The binder covers an exposed β-strand of its target, an Acidithiobacillus TnsA endonuclease N-terminal domain-containing protein, together with neighbouring loops and a helical patch. This surface mixes hydrophobic side chains with many lysines and arginines. All structures and binding outcomes described here are computational estimates, and none has been measured.

Target sequence: MNNISGHFAITDLNNDLRPALQTIFSAEKPPSSILHGVRKLRKGLPGKKIVFFPSTKNGGLIPCESRLEAAYCLFLEQDRTIQIYRSQPVTMDFGPRGRYTADFAFLRSDGSIELREIKFSGVMTDPDIATFYSWLTDALARLDIGFRVETEDMIYQAPRLGNLKYLYRGARAPDSELISNLALAILQELRGALSLREFQRALQQAGIPPLVAEKLLFQELACYDENLPVGPHSLVWLRSNQN

Starting minibinder, 64 residues: MRRRRRRRRRIRFRARDGSDDELTDAFLATIAALHEELMDDDDFFEGEAELENGVVTVIFFFSR

Structure prediction before any mutation:
């Protein structure tokens, strides 16, 4: 197995792409992605970077080829409509157009499947690259698979990206709808906006781990001012304050 | 507007006779040994590895 990339190339996209993606999403655990990333390191140009992200939805470290890709994982973890995602899910063989591996694939709770390519916006100014991704978008849409290129314009949102990094420790806590609902009920009873620190103290007094407050903010089940860096003094409140 | 400060941890590995296989094996063994520690640390949110001049540098980033 030493000479195999760990991905197979799909040539019959109409018949084989969607079943292959569904198989990958159904895997109990993603393939050993660290080994795959390290193999790319040794074959890359000098200075090639491998980034590892501790994914809650994947239950382990997943490889990314850039900081931009790893930052995007925080958005995938945040989105409650995304059931599961995989990095570098499959390689598609377009014959004369070459082979292509998307950076991510994800499955939404409604069953829809989407692929993402992560690129810096400067790369997208190359008309050949832009034309290829435009063609790819249309080709995948005909297979009922969403495709989109995401750039630093979306991913490097300040202060939002920093806030997601701050709150992610809470998202890594075990998921419990019961505990989340109890925490939301406590926030409702305290009325008005509390600081994050005050909310965490109230949770602790009720026997709820303080990390649950950060989980609720990460998941957008409770609110804070997303235009400011989040921290212990950040005011927090319930999602719907108006109708 | 106050900016948050984040801590880092850095580890370096040297490729012995320049062999990619030896470097890969050493790196994989190190990451495997750290995997549980990294996944158990709630503040860990990103790690980076880069090969340059026969040295692999790994940096781990923590939110606090």
């Amino acid at each position: 197995m030493n000479n195999i990339s760990g991905h197979f190339a799909i040539t019959d996209l109409n018949n084989d792409l969607r079943p292959a993606l569904q198989t990958i999403f159904s895997a109990e655990k993603p393939p050993s992605s660290i080994l795959h990333g390290v193999r790319k390191l040794r074959k890359g140009l000098p200075g090639k970077k491998i980034v590892f992200f501790p994914s809650t939805k994947n239950g382990g470290l997943i490889p990314c080829e850039s900081r931009l890709e790893a930052a995007y994982c925080l958005f995938l973890e945040q989105d409650r409509t995304i059931q599961i995602y995989r990095s570098q899910p499959v390689t598609m063989d377009f014959g004369p157009r070459g082979r292509y591996t998307a950076d991510f694939a994800f499955l939404r709770s409604d069953g829809s499947i989407e692929l993402r390519e992560i690129k810096f916006s400067g790369v997208m100014t190359d008309p050949d690259i832009a034309t290829f991704y435009s063609w790819l978008t249309d080709a995948l849409a005909r297979l009922d698979i969403g495709f989109r290129v995401e750039t630093e314009d979306m991913i490097y949102q300040a202060p939002r990206l920093g806030n997601l990094k701050y709150l992610y420790r809470g998202a890594r806590a075990p998921d419990s709808e019961l505990i989340s609902n109890l925490a939301l009920a406590i926030l409702q009873e305290l009325r008005g906006a509390l600081s994050l620190r005050e909310f965490q103290r109230a949770l602790q007094q009720a026997g709820i781990p303080p990390l649950v407050a950060e989980k609720l903010l990460f998941q957008e089940l409770a609110c804070y001012d997303e235009n400011l860096p989040v921290g212990p003094h950040s005011l927090v409140w319930l999602r719907s304050n108006q109708n | 507007m106050r900016r948050r400060r984040r801590r880092r941890r850095r580890i370096r590995f040297r490729a012995r006779d320049g062999s990619d296989d030896e470097l890969t094996d050493a790196f994989l063994a190190t990451i495997a040994a750290l995997h549980e520690e990294l996944m158990d640390d709630d503040d860990f949110f990103e790690g980076e590895a880069e090969l340059e001049n026969g040295v692999v540098t790994v940096i781990f980033f923590f939110s606090r």

Each mutant is made from the incumbent, the best design so far, and its edits are carried forward only if it outperforms that design. Edited positions always belong to the binder.

The first mutant, Phe44 to Val with Leu51 to Phe, greatly underperforms the starting design in silico. Phe44 rests against target Pro54 and makes a backbone hydrogen bond to target Arg172, whereas valine only grazes the proline. Phe51 reaches target Leu41 and Arg42 but loses leucine's backbone pairing with target Gly47, and the pose shifts. Loosening both ends of the binder's pairing strand may explain the result.

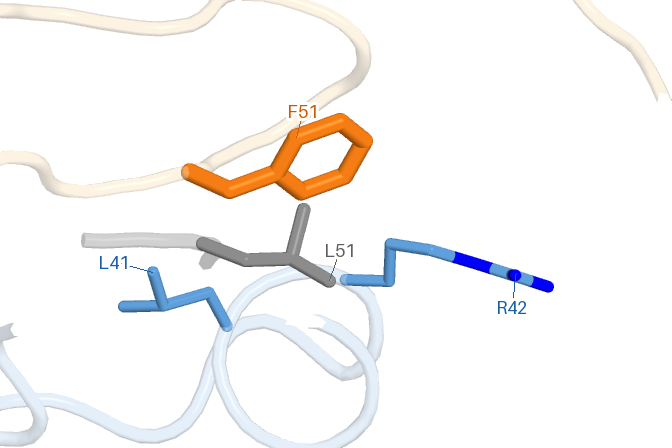
Leu51 to Phe near target Leu41 and Arg42, with the old binder laid onto the new pose, the old side chain gray, the new one orange and target residues blue. Throughout, dashed lines are the polar contacts of just the one model drawn; the text counts only contacts that most of the models share.

Changing Glu48 to Ser and Ala49 to Val gives a mutant that underperforms in silico. Val49 keeps the backbone pairing with target Ile50 and adds packing against target Leu41 and Phe52. Serine, however, is short and neutral, and cannot replace the glutamate's salt bridges to target Lys49 and Arg67. That loss probably outweighs the added packing.

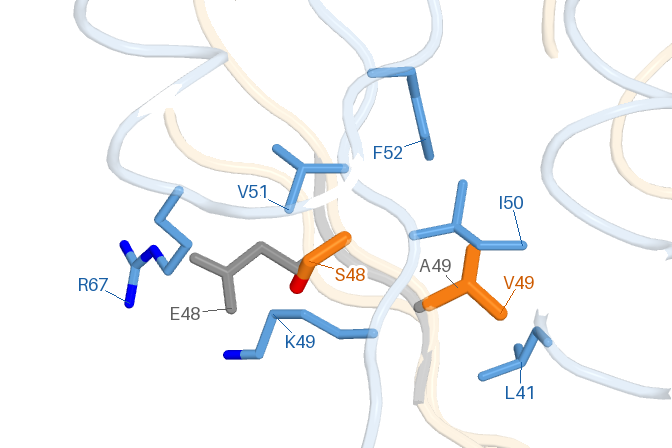
Ala49 to Val and Glu48 to Ser, with target Leu41, Lys49, Ile50, Phe52 and Arg67.

A mutant combining Leu28 to Phe, Asp42 to Pro and Gly47 to Leu outperforms the starting design in silico and becomes the incumbent. In a shifted pose, helix position 28 exchanges target Leu35 and Val38 for Ile34, His36 and Phe52. In the binder's loop, Pro42 adds contact with target Leu211 and a backbone hydrogen bond to target Arg172. Leu47 retains the strand pairing with target Phe52 and now lays a side chain against it. Better hydrophobic coverage is a plausible cause, though no single edit can be credited.

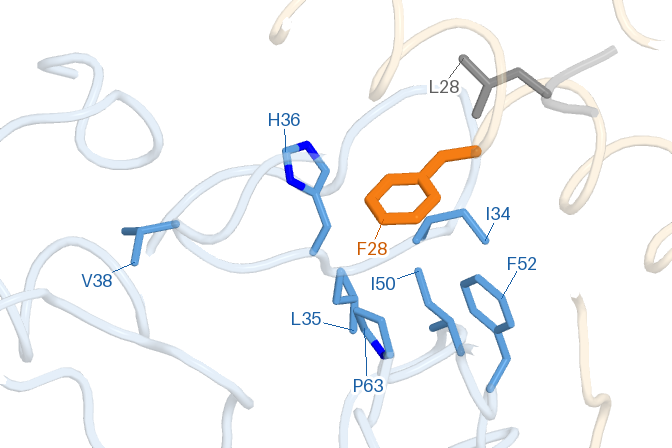
Leu28 to Phe among target Ile34, Leu35, His36, Val38 and Phe52.

With Glu36 to Arg, Met39 to Glu and Phe45 to Leu, the next mutant outperforms the incumbent in silico, and all three edits are kept. On the helix, Arg36 just brushes target Pro31, and position 39 has no stable contact before or after. On the strand, Leu45 lies against target Lys165 as phenylalanine does. Binder Glu48 gains packing against target Val51, but these small differences do not clearly explain the gain.

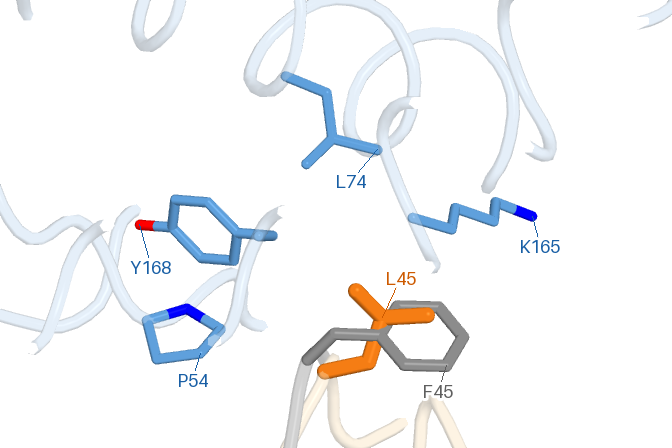
Phe45 to Leu, with target Pro54, Leu74, Lys165 and Tyr168.

The pair Phe27 to Pro and Phe61 to Glu underperforms by a wide margin in silico. Phe27 has only a glancing contact with target Ile50 to lose, but proline lacks a backbone NH and may distort the helix. On the binder's third strand, Phe61 lies against target Arg67, while glutamate makes no lasting contact despite its complementary charge. Either edit could be responsible.

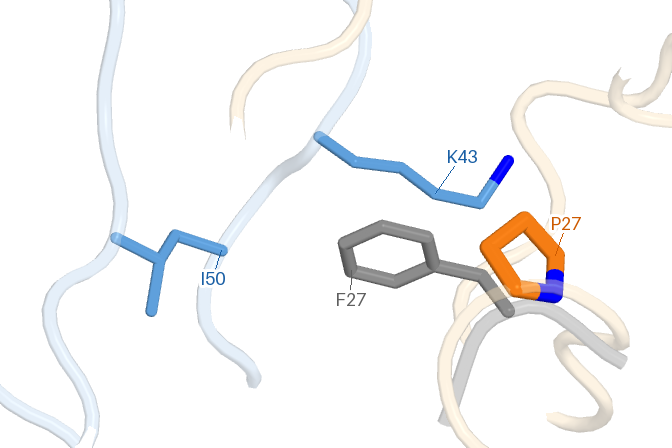
Phe27 to Pro, with target Lys43 and Ile50.

Editing Arg4 to Gly and Arg36 to His leaves the mutant roughly level with the incumbent in silico, so neither edit is kept. Arg4 skims target Tyr166 and Val230, Arg36 skims target Pro31, and their replacements make no stable contact. Both positions appear peripheral.

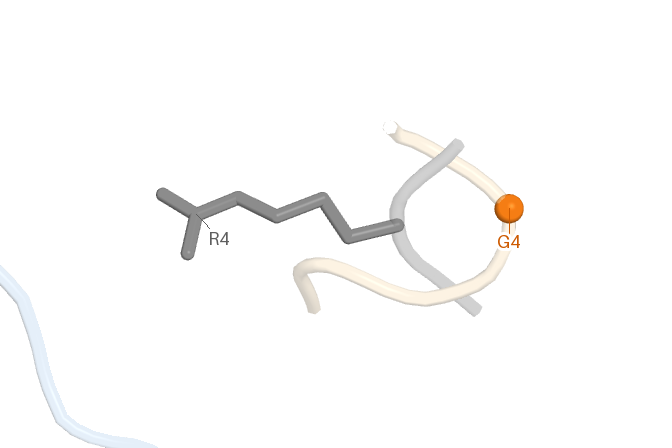
Arg4 to Gly, with the old binder laid onto the new pose and no target residue near enough to draw.

The mutant carrying Leu47 to Ile, Glu52 to His and Arg64 to Phe strongly underperforms in silico. Ile47 preserves the contacts with target Phe52, and His52 touches target Pro46 and hydrogen-bonds to the backbone of target Gly47. The likelier cost is at the binder's C-terminus, where Arg64 forms a salt bridge with target Glu214 and hydrogen bonds with the side chain and backbone of target Tyr166. Phenylalanine supplies none of these and only grazes target Arg169.

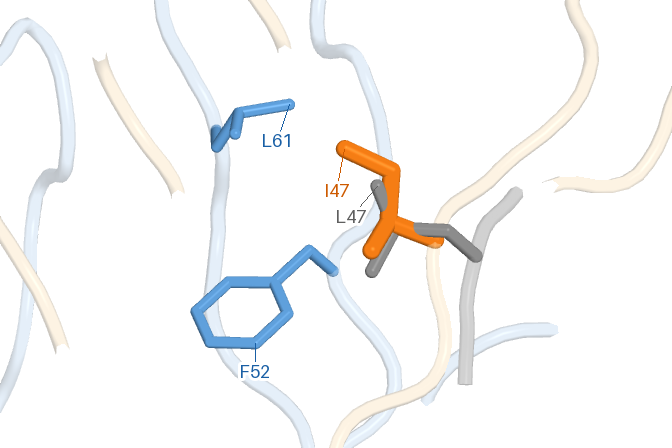
Leu47 to Ile beside target Phe52 and Leu61.

Together, Ile31 to Tyr, Phe44 to Trp and Glu50 to Asp underperform severely in silico. In the incumbent, Ile31 lies against target Ile34 and Phe52, Phe44 against target Pro54, and Glu50 against target Gly47 and Lys49. The mutant cannot be placed reliably, so its contacts are unknown. Crowding by the two larger aromatic side chains is one possibility.

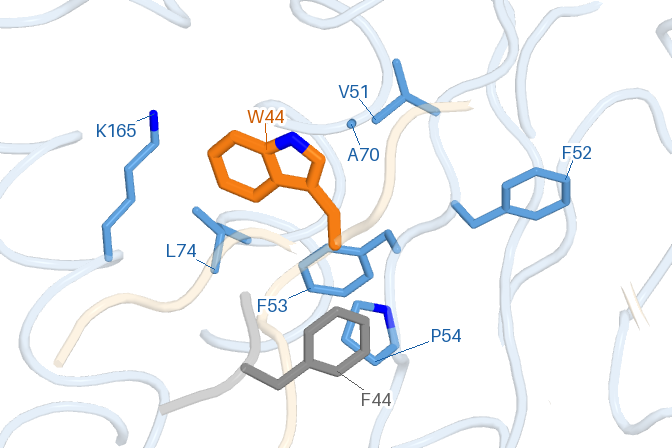
Phe44 to Trp, with the mutant laid onto the earlier design's pose near target Phe52, Phe53, Pro54 and Lys165.

A mutant with Leu45 to Trp, Glu46 to Phe and Phe61 to Gln also greatly underperforms in silico. Trp45 extends beyond target Lys165 to Leu74 and Tyr168, and Phe46 keeps the contact with target Val51. However, Gln61 scarcely reaches target Arg67, binder Pro42 loses its contacts with target Arg169 and Arg172, and binder Arg64 loses a hydrogen bond to target Tyr166. The added bulk may buy local packing at the expense of neighbouring interactions.

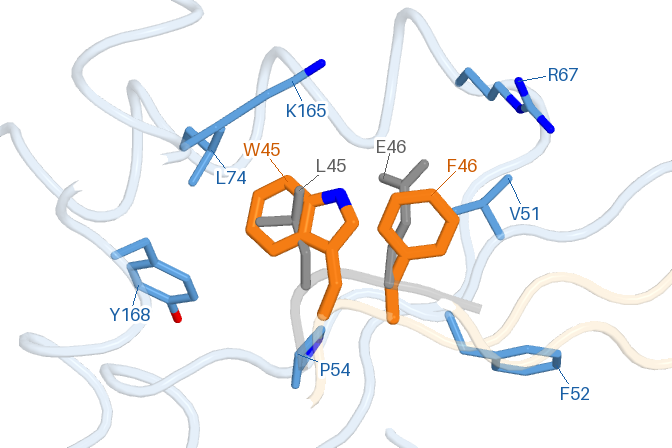
Leu45 to Trp and Glu46 to Phe, with target Val51, Leu74, Lys165 and Tyr168.

Changing Asp25 to Asn and Phe28 to Tyr yields a mutant that outperforms the incumbent in silico and replaces it. Position 25 gives up a salt bridge with target Arg42 for a faint contact with target Met1. Tyr28 keeps the ring against target Ile34, Ile50 and Phe52, trades target His36 and Arg42 for Met1 and Val38, and hydrogen-bonds to the backbone of target Arg39. Its hydroxyl plausibly ties the helix to this target loop, although the two edits are not tested separately.

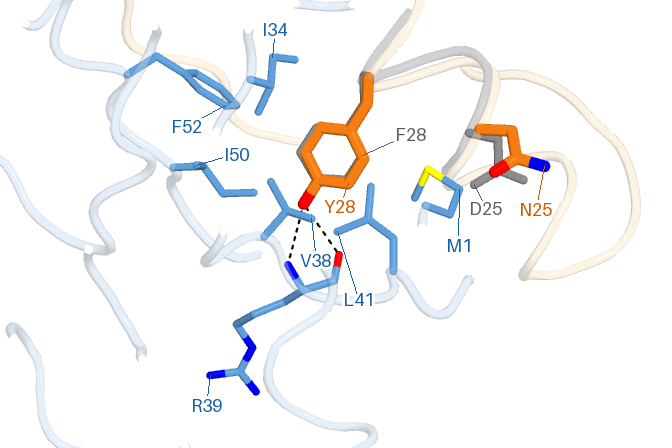
Phe28 to Tyr and Asp25 to Asn, with target Met1, Ile34, Val38, Arg39, Ile50 and Phe52.

The combination of Asp21 to Thr, Thr24 to Ser and Tyr28 to Phe underperforms in silico. Ser24 preserves the hydrogen bond to the backbone of target Leu41. Thr21 reduces a salt bridge with target Lys40 to a hydrogen bond, Phe28 loses the bond to target Arg39, and binder Glu48 loses its salt bridge with target Lys49. These polar losses probably share the cost.

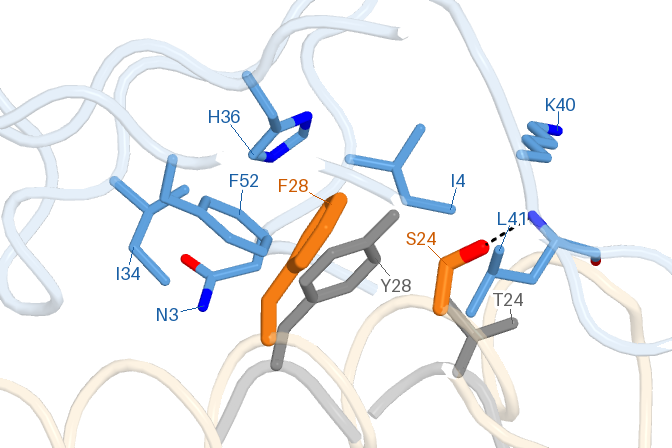
Tyr28 to Phe and Thr24 to Ser, with target Ile34, His36, Lys40, Leu41 and Phe52.

With Asp20 to Leu, Phe27 to Asp and Glu46 to His, the mutant underperforms the incumbent in silico. His46 still meets target Val51. Asp20 contacts target Arg42 and the backbone of Lys43, and Phe27 now lies against target Leu41 and Ile50, but neither replacement holds a contact. The pose shifts and bonds to target Lys40 and Leu41 disappear, suggesting that the start of the helix grips this loop as a unit.

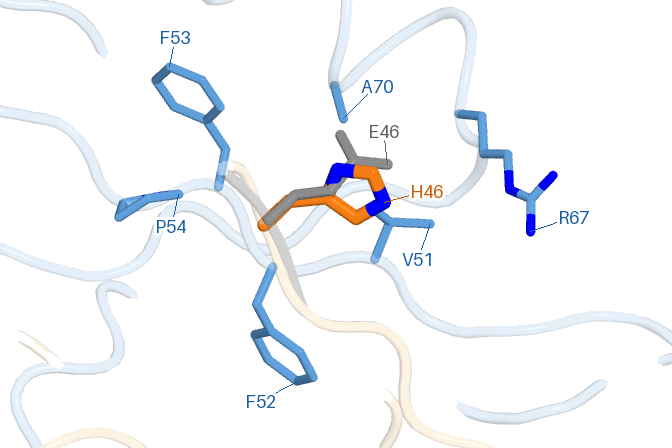
Glu46 to His, with target Val51, Phe52, Phe53 and Arg67.

Introducing Arg8 to Trp, Asn25 to Val and Leu45 to Arg makes the design underperform heavily in silico. Trp8 removes a positive charge near target Arg67, and Val25 gives up only a faint contact with target Met1. Arg45, though, replaces nonpolar packing with a positive charge close to target Arg67 and Lys165, which makes repulsion a likely contributor.

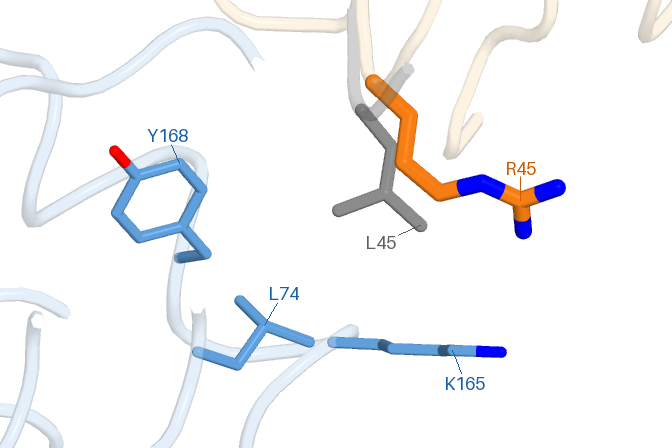
Leu45 to Arg near target Leu74, Lys165 and Tyr168.

The mutant bearing Asp21 to Thr, Tyr28 to Phe and Ala32 to Gly underperforms in silico. The salt bridge to target Lys40 and the hydrogen bond to target Arg39 are again lost. Glycine also thins the contact with target Ser32 and may destabilize the helix. The repeated result supports a role for binder Asp21, Tyr28 or both, without separating them.

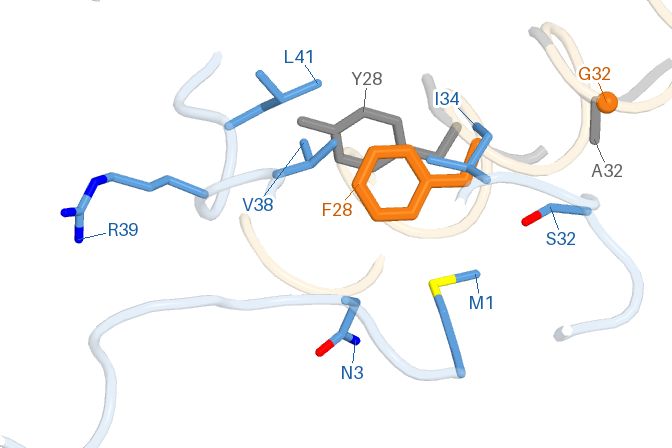
Tyr28 to Phe and Ala32 to Gly, with target Ser32, Ile34, Val38 and Arg39.

Combining Ile31 to Met, Glu48 to Leu and Arg64 to Glu gives a mutant that underperforms by a large margin in silico. No reliable pose emerges, so any explanation rests on the incumbent's contacts. Leu48 cannot form salt bridges with target Lys49 and Arg67, and Glu64 would face the like charge of target Glu214. The effect of Met31 on packing against target Ile34 and Phe52 is unknown.

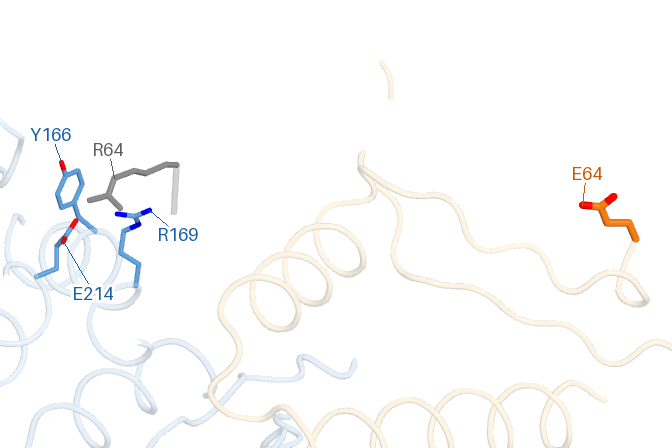
Arg64 to Glu, with the mutant laid onto the earlier design's pose beside target Tyr166, Arg169 and Glu214.

The best design overall is the incumbent established by Asp25 to Asn and Phe28 to Tyr. It differs from the start by carrying Asn25, Tyr28, Arg36, Glu39, Pro42, Leu45 and Leu47. It far outperforms the starting design in silico, and its interface is predicted with confidence.

Final sequence: MRRRRRRRRRIRFRARDGSDDELTNAFYATIAALHRELEDDPDFLELEAELENGVVTVIFFFSR

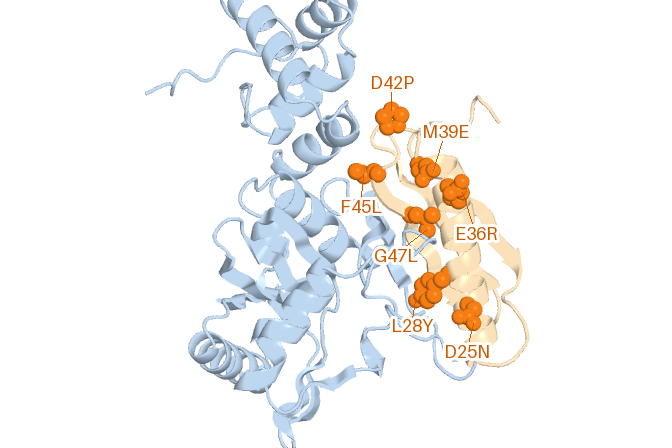
The final complex, with the target pale blue, the binder pale orange and side chains that differ from the start as orange spheres.

The predictions favor a binder that pairs its strand with target Ile50 and Phe52 through the backbones of positions 49 and 47, with leucines at 47 and 45 adding nonpolar contact. On the helix, they favor Phe27, Ile31 and an aromatic residue at 28 over the hydrophobic patch, preferably tyrosine, which can also bond to the target backbone. Loop residues Pro42 and Phe44 cover target Leu211 and Pro54. The favored charges complement the target: acids at 21, 43 and 48 face target Lys40, Arg169 and the Lys49/Arg67 pair, respectively, while Arg64 engages target Glu214 and Tyr166.

Because every mutant combines edits, these preferences remain inferences. With that caveat, the predictions argue against positive charge or a very large ring at 45, proline within the helix, replacement of Phe44 or Phe61, and giving up the salt bridges of Glu48 or Arg64 for extra hydrophobic surface.